Antibody side-chain swaps against a Chromobacterium carrier domain

The target was a carrier domain-containing protein from Chromobacterium, possibly just one domain of it: MTNEKTISTTPPQAGGAPQAKAANPRQWLHGRLRQLLAEDGELNPTENLMYYGLDSLRLMTLAAELNARGIPVRTEELSRSPTLADWEALLDARQADA

The starting antibody Fv had these heavy (H:) and light (L:) chains, each numbered sequentially: VH: QVQLQQPGTDLVKPGASVKLSCKASGYTFKKMVIHWVKQRPGQGLEWIGNIFLGTGNTNQNEKFKNKATLTVDKSSSTAYMHLSSLTSEDSAVYYCAIPGFPPEYWGQGTTLTVSS VL: DIVMTQSQKFMSTSVGDRVSVTCKASQNVNGFLAWYQQKPGQSPKALIYSASYRASGVPDRFTGSGSGTDFTLTISDVQSEDLTEYFCEQALSYPYTFGGGTKLEIK

The two are predicted to dock like this:
Amino acid sequence: MTNEKTISTTPPQAGGAPQAKAANPRQWLHGRLRQLLAEDGELNPTENLMYYGLDSLRLMTLAAELNARGIPVRTEELSRSPTLADWEALLDARQADA
Amino acid sequence: QVQLQQPGTDLVKPGASVKLSCKASGYTFKKMVIHWVKQRPGQGLEWIGNIFLGTGNTNQNEKFKNKATLTVDKSSSTAYMHLSSLTSEDSAVYYCAIPGFPPEYWGQGTTLTVSS
Amino acid sequence: DIVMTQSQKFMSTSVGDRVSVTCKASQNVNGFLAWYQQKPGQSPKALIYSASYRASGVPDRFTGSGSGTDFTLTISDVQSEDLTEYFCEQALSYPYTFGGGTKLEIK
Repeated sequence: MTNEKTISTTPPQAGGAPQAKAANPRQWLHGRLRQLLAEDGELNPTENLMYYGLDSLRLMTLAAELNARGIPVRTEELSRSPTLADWEALLDARQADA
Repeated sequence: QVQLQQPGTDLVKPGASVKLSCKASGYTFKKMVIHWVKQRPGQGLEWIGNIFLGTGNTNQNEKFKNKATLTVDKSSSTAYMHLSSLTSEDSAVYYCAIPGFPPEYWGQGTTLTVSS
Repeated sequence: DIVMTQSQKFMSTSVGDRVSVTCKASQNVNGFLAWYQQKPGQSPKALIYSASYRASGVPDRFTGSGSGTDFTLTISDVQSEDLTEYFCEQALSYPYTFGGGTKLEIK
């Protein structure tokens, strides 16, 4: 399923699974991307996530979820260089202010 | 480096069908998404749809749902677009492309001519 | 479908000038707007993505701006190779849609 999978419009929630808590932002991001992209393997940190089918709606969903978890990001910041490595650096920078 | 290889031309008769190919190289076959775009001579671009090479899943412009069928051959890393019931309105350049932020790679396009 | 409108099909300019190509969307595209250049006989080439970010290898004279529904591609110091056709595209939602194109011509 490419970009037509149902995109969650709410923060990650455990519908009978362990509540998403205290996982560090990087671990949460890895898991969330695997769900959004239907990818069950390790993500290559320097590959363009659009090649895996990341689209505008999934990217907007991810930005909203990061904000809800207290990590302020804008959609255009994610779209500028859509790789796992660059997103992790962005997350680290936004957490350093805490 | 990513490359998308398309045949340069194809000539077909009205009412026939054709299967256009787009061979991807330069990264893992199972991870690509390929978009298809139509451009009639002297006219704008129309997005036909895309296909996930790893799963075969597609998203398609409703305008083309009865005209175009997108498939994949995983063994050859090749996306296909089958166009049916061809008319002169189907004469166009057909591009395949990889989506991106930053921008995607485009094939050179296949010029399809529907003529008797 | 989101309709993308480029109201000027042709624009005349001179080498060295500053020219602006406009694109209007029928609804907010949330910044998911790209600009493409297409030379005769060639595939489209991406210039700008996410409304304002320049694609790799694209000269600094190309600048994207705008938000919501109104977008502009500005070419400063126009070069002879820039006298060709430009398309906008929204990539917010399927089906993705393109503007009708604007051809820049020598004045």

All structures were computer models, and all effects on binding were predicted from them rather than measured.

The first candidate, L:Tyr53Phe in CDR-L2, was predicted to bind more tightly than the start. The tyrosine had lain against Glu76 and Arg80 on a target helix (target residues carry no prefix), hydrogen-bonding to Arg80 and the backbone of Glu76. Phenylalanine gave up those bonds but still rested on Arg80, suggesting that the ring mattered more than its hydroxyl. This became the running best.

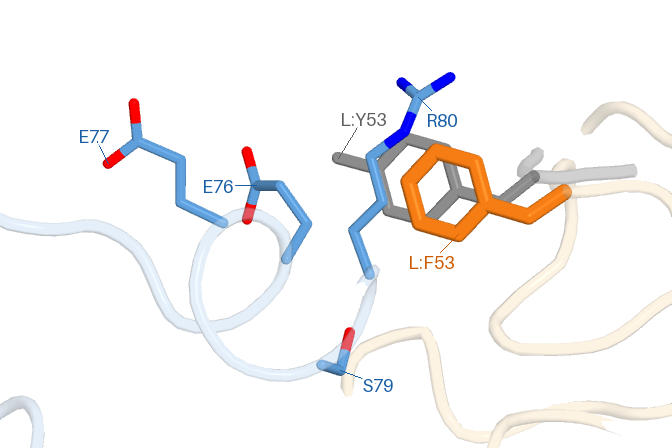
L:Tyr53Phe beside Glu76, Glu77, Ser79 and Arg80, with the old side chain gray, the new one orange and target residues blue. Only one of the repeated predictions is pictured each time, with dashes for its possible hydrogen bonds; the text goes by what most predictions agree on, which may be fewer bonds.

L:Leu92Phe, in CDR-L3, scored below the running best and was dropped. Leucine had packed against Leu57, whereas phenylalanine leaned on Met60 and made a backbone hydrogen bond to Ser56. The flexible leucine may have fitted this helical surface better than a broad, rigid ring.

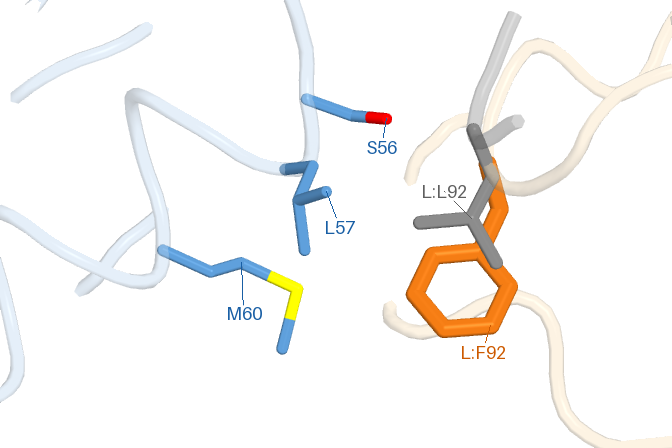
L:Leu92Phe with Ser56, Leu57 and Met60.

H:Met32Ile/L:Tyr94Asn scored about level with the running best and was not kept. In CDR-H1, methionine had touched Tyr51, while isoleucine met Tyr52, as H:Phe29 and H:Val33 now did too. The CDR-L3 asparagine lost the tyrosine's faint contact with Asp55. Either both swaps mattered little or their effects cancelled.

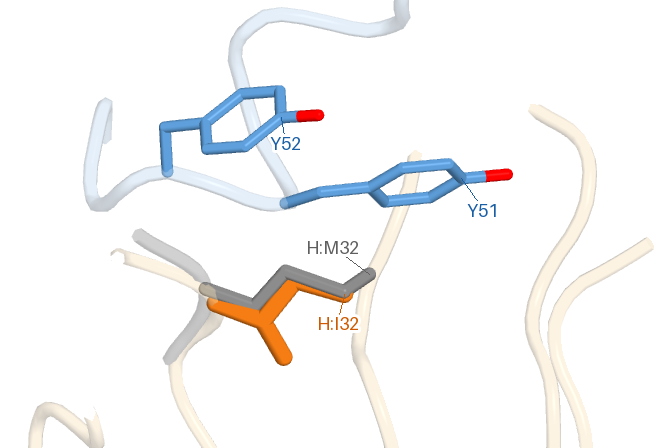
H:Met32Ile next to Tyr51 and Tyr52.

L:Tyr96Asn was predicted to bind more weakly and was discarded. This CDR-L3 tyrosine had only grazed Asp55, and asparagine made no lasting contact. So small a loss hardly explained the result, though the ring may have supported the antibody's own loops.

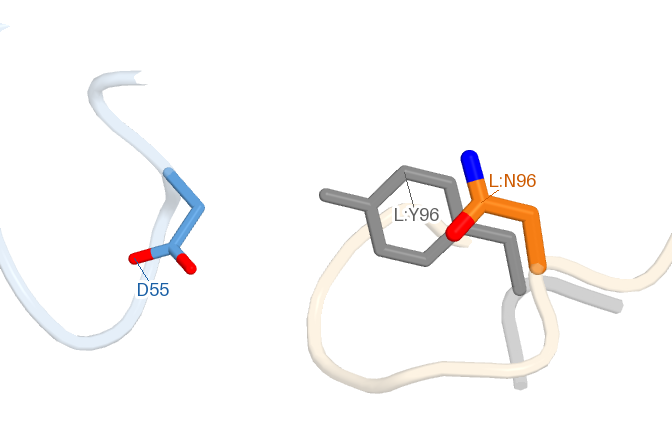
L:Tyr96Asn near Asp55.

H:Phe52Arg, in CDR-H2, was predicted to be advantageous. Phenylalanine had simply rested on Gly53. Arginine formed a salt bridge with Glu39, in a target loop, and hydrogen bonds to the backbones of Leu37 and Tyr52. A long, positively charged hydrogen-bond donor apparently suited this cluster of oxygen atoms, and the swap joined the running best.

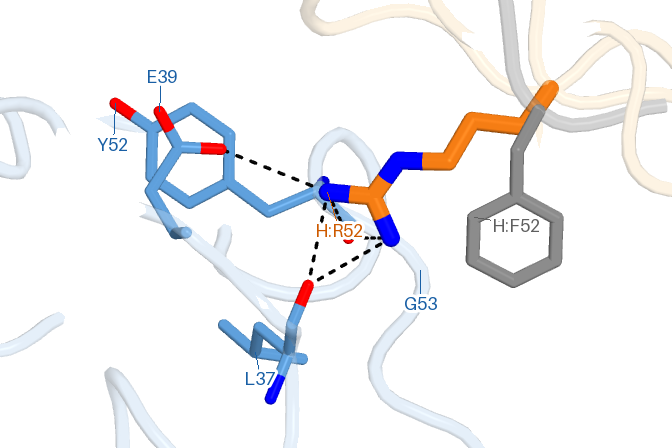
H:Phe52Arg among Leu37, Glu39, Tyr52 and Gly53.

With H:Pro99Thr in CDR-H3, predicted binding was worse, so the proline stayed. It had packed against Met50, while threonine only brushed Met50 and Tyr51. A polar, branched side chain may have been a poor match for this nonpolar spot.

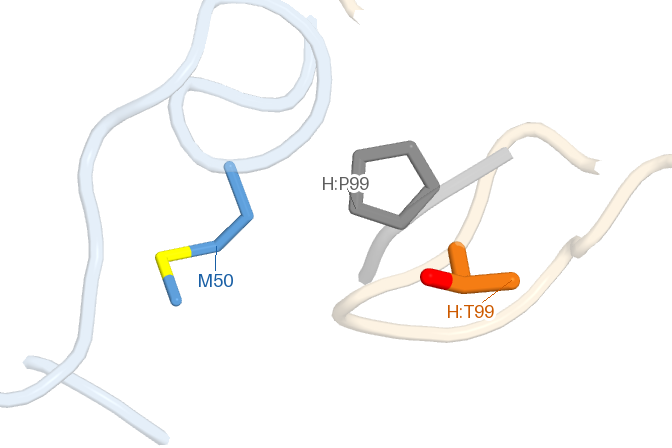
H:Pro99Thr beside Met50.

H:Phe29Ser/H:Pro99Leu/H:Pro102Ala scored above the running best and replaced it. In CDR-H1, H:Ser29 lightly touched Glu47 and Tyr52, where phenylalanine had held no stable contact. In CDR-H3, H:Ala102 gained a backbone hydrogen bond to Asn48 that the proline had lacked. H:Leu99, like threonine before it, only skimmed Met50 and Tyr51, so the proline's packing was evidently dispensable in this combination.

Elsewhere, H:Tyr27 gained a hydrogen bond to Asn44, H:Lys31 reached Leu43, and L:Leu92 settled against Leu57. Removing the prolines may have let CDR-H3 rearrange, but no single swap could be credited.

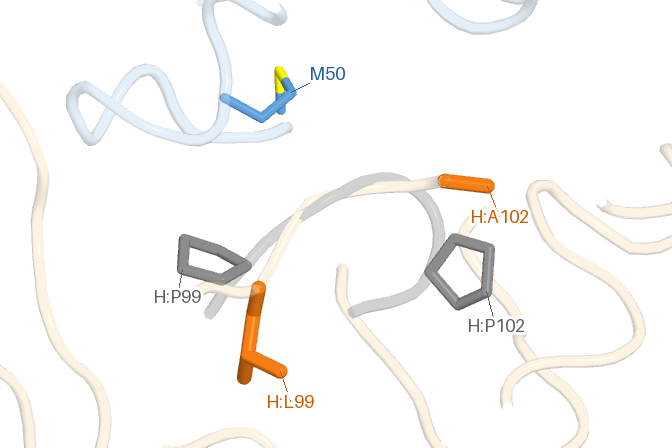
H:Pro99Leu and H:Pro102Ala with Met50.

H:Ser29Arg/L:Phe32Ser/L:Leu92Gly was predicted to be severely damaging and was rejected. It could not be placed reliably on the target, so its contacts were unknown. Beforehand, L:Phe32 in CDR-L1 had covered Ser56, Met60 and Thr75, L:Leu92 had met Leu57, and H:Ser29 had been peripheral. Stripping away both hydrophobic side chains was a plausible cause, although the arginine could have contributed.

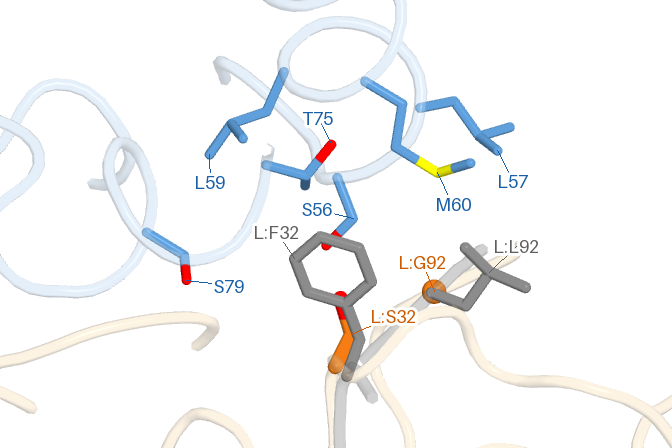
L:Phe32Ser and L:Leu92Gly, laid onto the earlier design's pose, with Ser56, Leu57, Leu59, Met60, Thr75 and Ser79.

H:Gly100Ala/L:Ser50Gly was predicted to bind worse and was set aside. In CDR-H3, alanine packed against Met50 and Tyr51, which glycine had scarcely reached. In CDR-L2, however, removing the serine side chain erased a hydrogen bond to Ser79, and H:Lys31 also left Leu43. These losses may have outweighed the added packing.

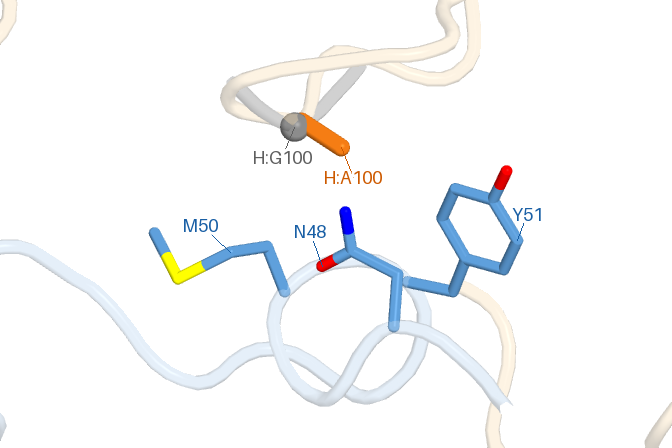
H:Gly100Ala near Asn48, Met50 and Tyr51.

L:Phe32Tyr scored below the running best, which kept its phenylalanine. The ring still covered Ser56, Met60 and Thr75, the tyrosine added a hydrogen bond to Ser79, and H:Phe101 gained Pro82. But L:Ser50 lost its own bond to Ser79, L:Tyr49 stopped packing on Arg80, and L:Phe53 lost the contact it by then had with Glu76. The hydroxyl seemed to win its partner at the expense of the neighboring loop.

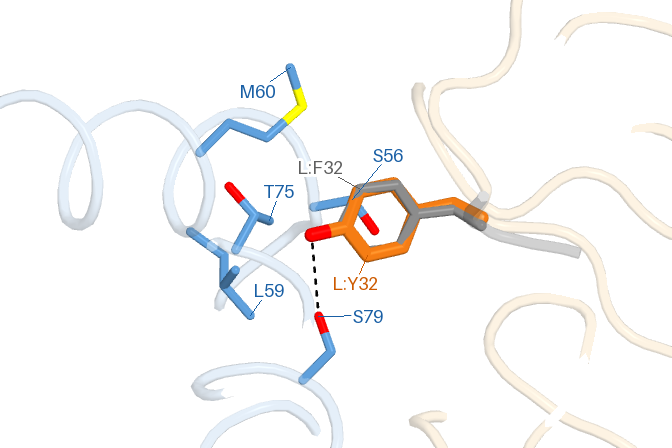
L:Phe32Tyr with Ser56, Leu59, Met60, Thr75 and Ser79.

L:Ser50Tyr/L:Ala91Gln was predicted to bind better, and both swaps were carried forward. L:Tyr50 traded the serine's hydrogen bond for packing across Thr75, Glu76 and Ser79. In CDR-L3, L:Gln91 kept the backbone hydrogen bond that alanine had made to Ser56, while H:Phe101 lost touch with Leu59. Broader coverage of the helix was the likelier source of the gain, but neither swap was tried alone.

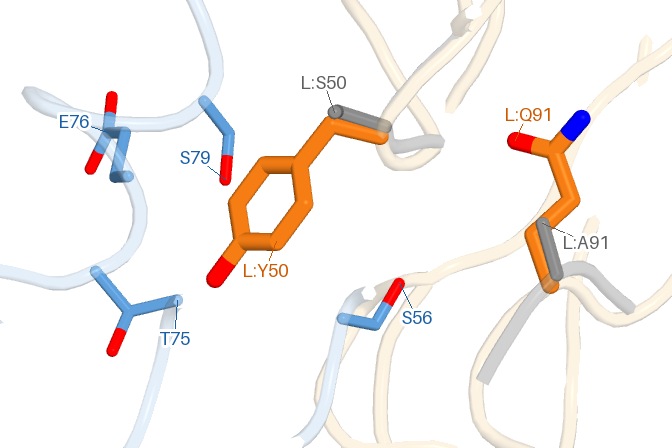
L:Ser50Tyr and L:Ala91Gln with Ser56, Thr75, Glu76 and Ser79.

H:Val33Ile, in CDR-H1, was predicted to be tolerated, without a gain, and was not adopted. Both residues hydrogen-bonded to Tyr51 backbone to backbone. Isoleucine added packing on Tyr52 and Gly53, but H:Lys31 slipped off Leu43, perhaps offsetting it.

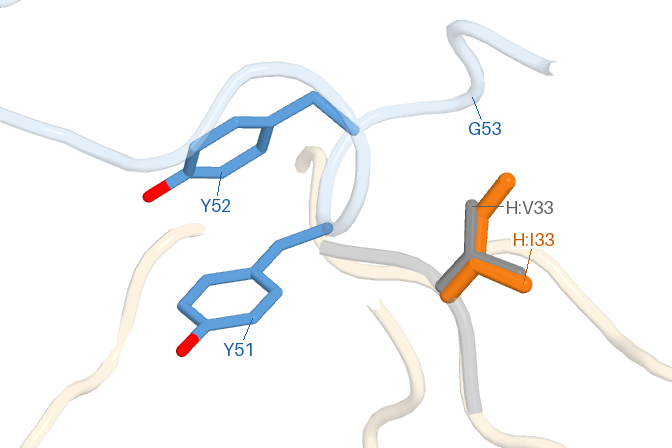
H:Val33Ile beside Tyr51, Tyr52 and Gly53.

H:Lys31Gly left predicted binding essentially unchanged, and the lysine was retained. It had lain against Glu39, Leu43 and Tyr52, whereas glycine just grazed Tyr51 and Tyr52. That packing apparently added little overall, perhaps because holding a flexible side chain still carries its own cost.

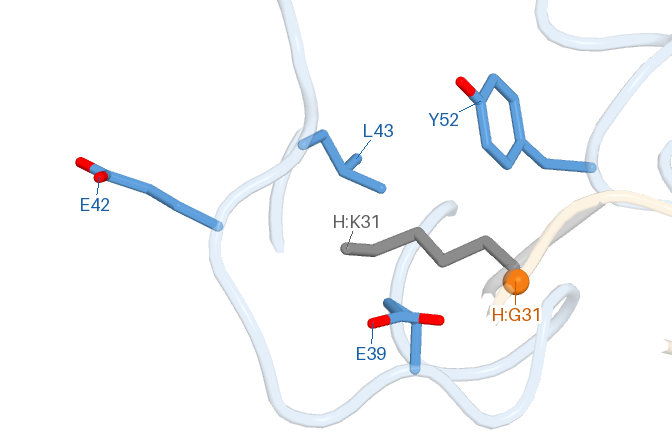
H:Lys31Gly with Glu39, Glu42, Leu43 and Tyr52.

L:Tyr50Arg/L:Phe53Val was predicted to bind far more weakly and was rejected. Arginine touched and hydrogen-bonded to Ser79 but gave up the tyrosine's hold on Thr75 and Glu76, and valine lost both Glu76 and Arg80. The backbone-mediated bonds between L:Tyr49 and Arg80 and between H:Gly100 and Asn48 also vanished, while H:Phe101 shifted from Ser79 to Asn48, Tyr51 and Pro82. Losing both CDR-L2 rings probably loosened the grip on this helix, though the cost could not be divided between the swaps.

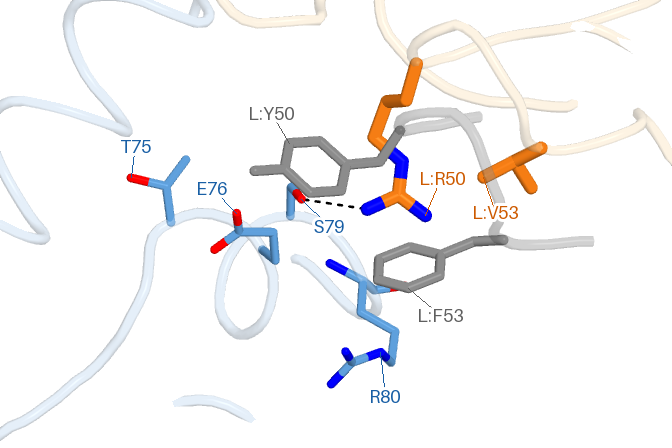
L:Tyr50Arg and L:Phe53Val along Thr75, Glu76, Ser79 and Arg80.

H:Gly100His/L:Asn30Leu scored on a par with the running best and was not taken up. Histidine preserved the glycine's backbone hydrogen bond to Asn48, and in CDR-L1 leucine packed on Met60 as asparagine had. H:Phe101 picked up Pro82, but the largely unchanged contacts fitted the neutral outcome.

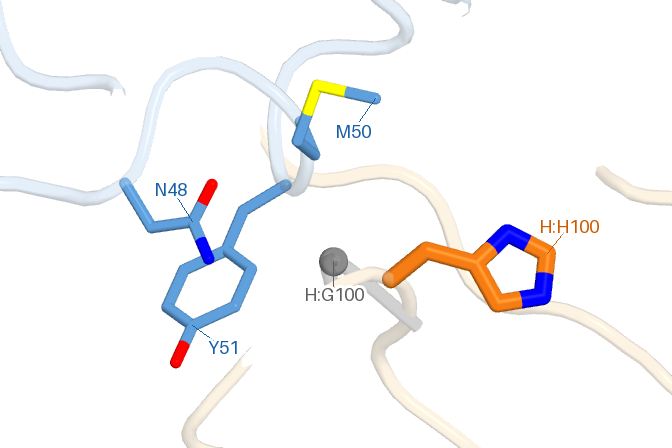
H:Gly100His near Asn48, Met50 and Tyr51.

The overall best combined H:Phe29Ser/H:Phe52Arg/H:Pro99Leu/H:Pro102Ala with L:Ser50Tyr/L:Tyr53Phe/L:Ala91Gln. It had a confidently modelled interface and was predicted to bind far more tightly than the start: VH: QVQLQQPGTDLVKPGASVKLSCKASGYTSKKMVIHWVKQRPGQGLEWIGNIRLGTGNTNQNEKFKNKATLTVDKSSSTAYMHLSSLTSEDSAVYYCAILGFAPEYWGQGTTLTVSS VL: DIVMTQSQKFMSTSVGDRVSVTCKASQNVNGFLAWYQQKPGQSPKALIYYASFRASGVPDRFTGSGSGTDFTLTISDVQSEDLTEYFCEQQLSYPYTFGGGTKLEIK

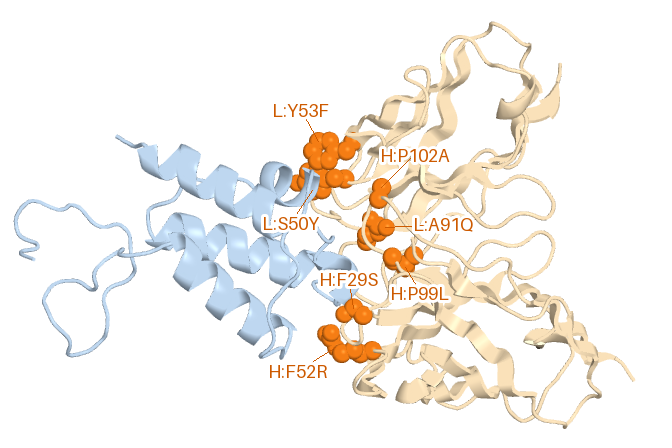
The whole final complex, with the target pale blue, the binder pale orange and side chains that differ from the start as orange spheres.

For this target, the predictions favored aromatic cover along the helix from Thr75 to Arg80, supplied by L:Tyr50, L:Phe53 and the framework residue L:Tyr49. Beside it, they favored hydrophobic side chains: phenylalanine at L:32 over Ser56, Met60 and Thr75, and leucine at L:92 against Leu57. The clearest polar preference was arginine at H:52, reaching Glu39 and nearby backbone oxygens.

Tyr51 was a hub in the final model, packed by H:Met32, H:Ile98 and H:Tyr105 and held by backbone hydrogen bonds from H:Val33 and H:Pro103. Nearby, H:Phe101 covered Met50 and Ser79, and H:Tyr27 bonded to Asn44 and Glu47, although these contacts were mostly not tested directly. There appeared to be more latitude at H:31 and H:33, and probably at H:100 and L:30.

The predictions argued against a hydroxyl on the ring at L:32 or L:53, phenylalanine at L:92, threonine at H:99 and asparagine at L:96. Above all, they discouraged removing the rings at L:50 and L:53 together, or shrinking both L:32 and L:92. An extra hydrogen bond was no guarantee of tighter predicted binding, especially when neighboring contacts were lost with it.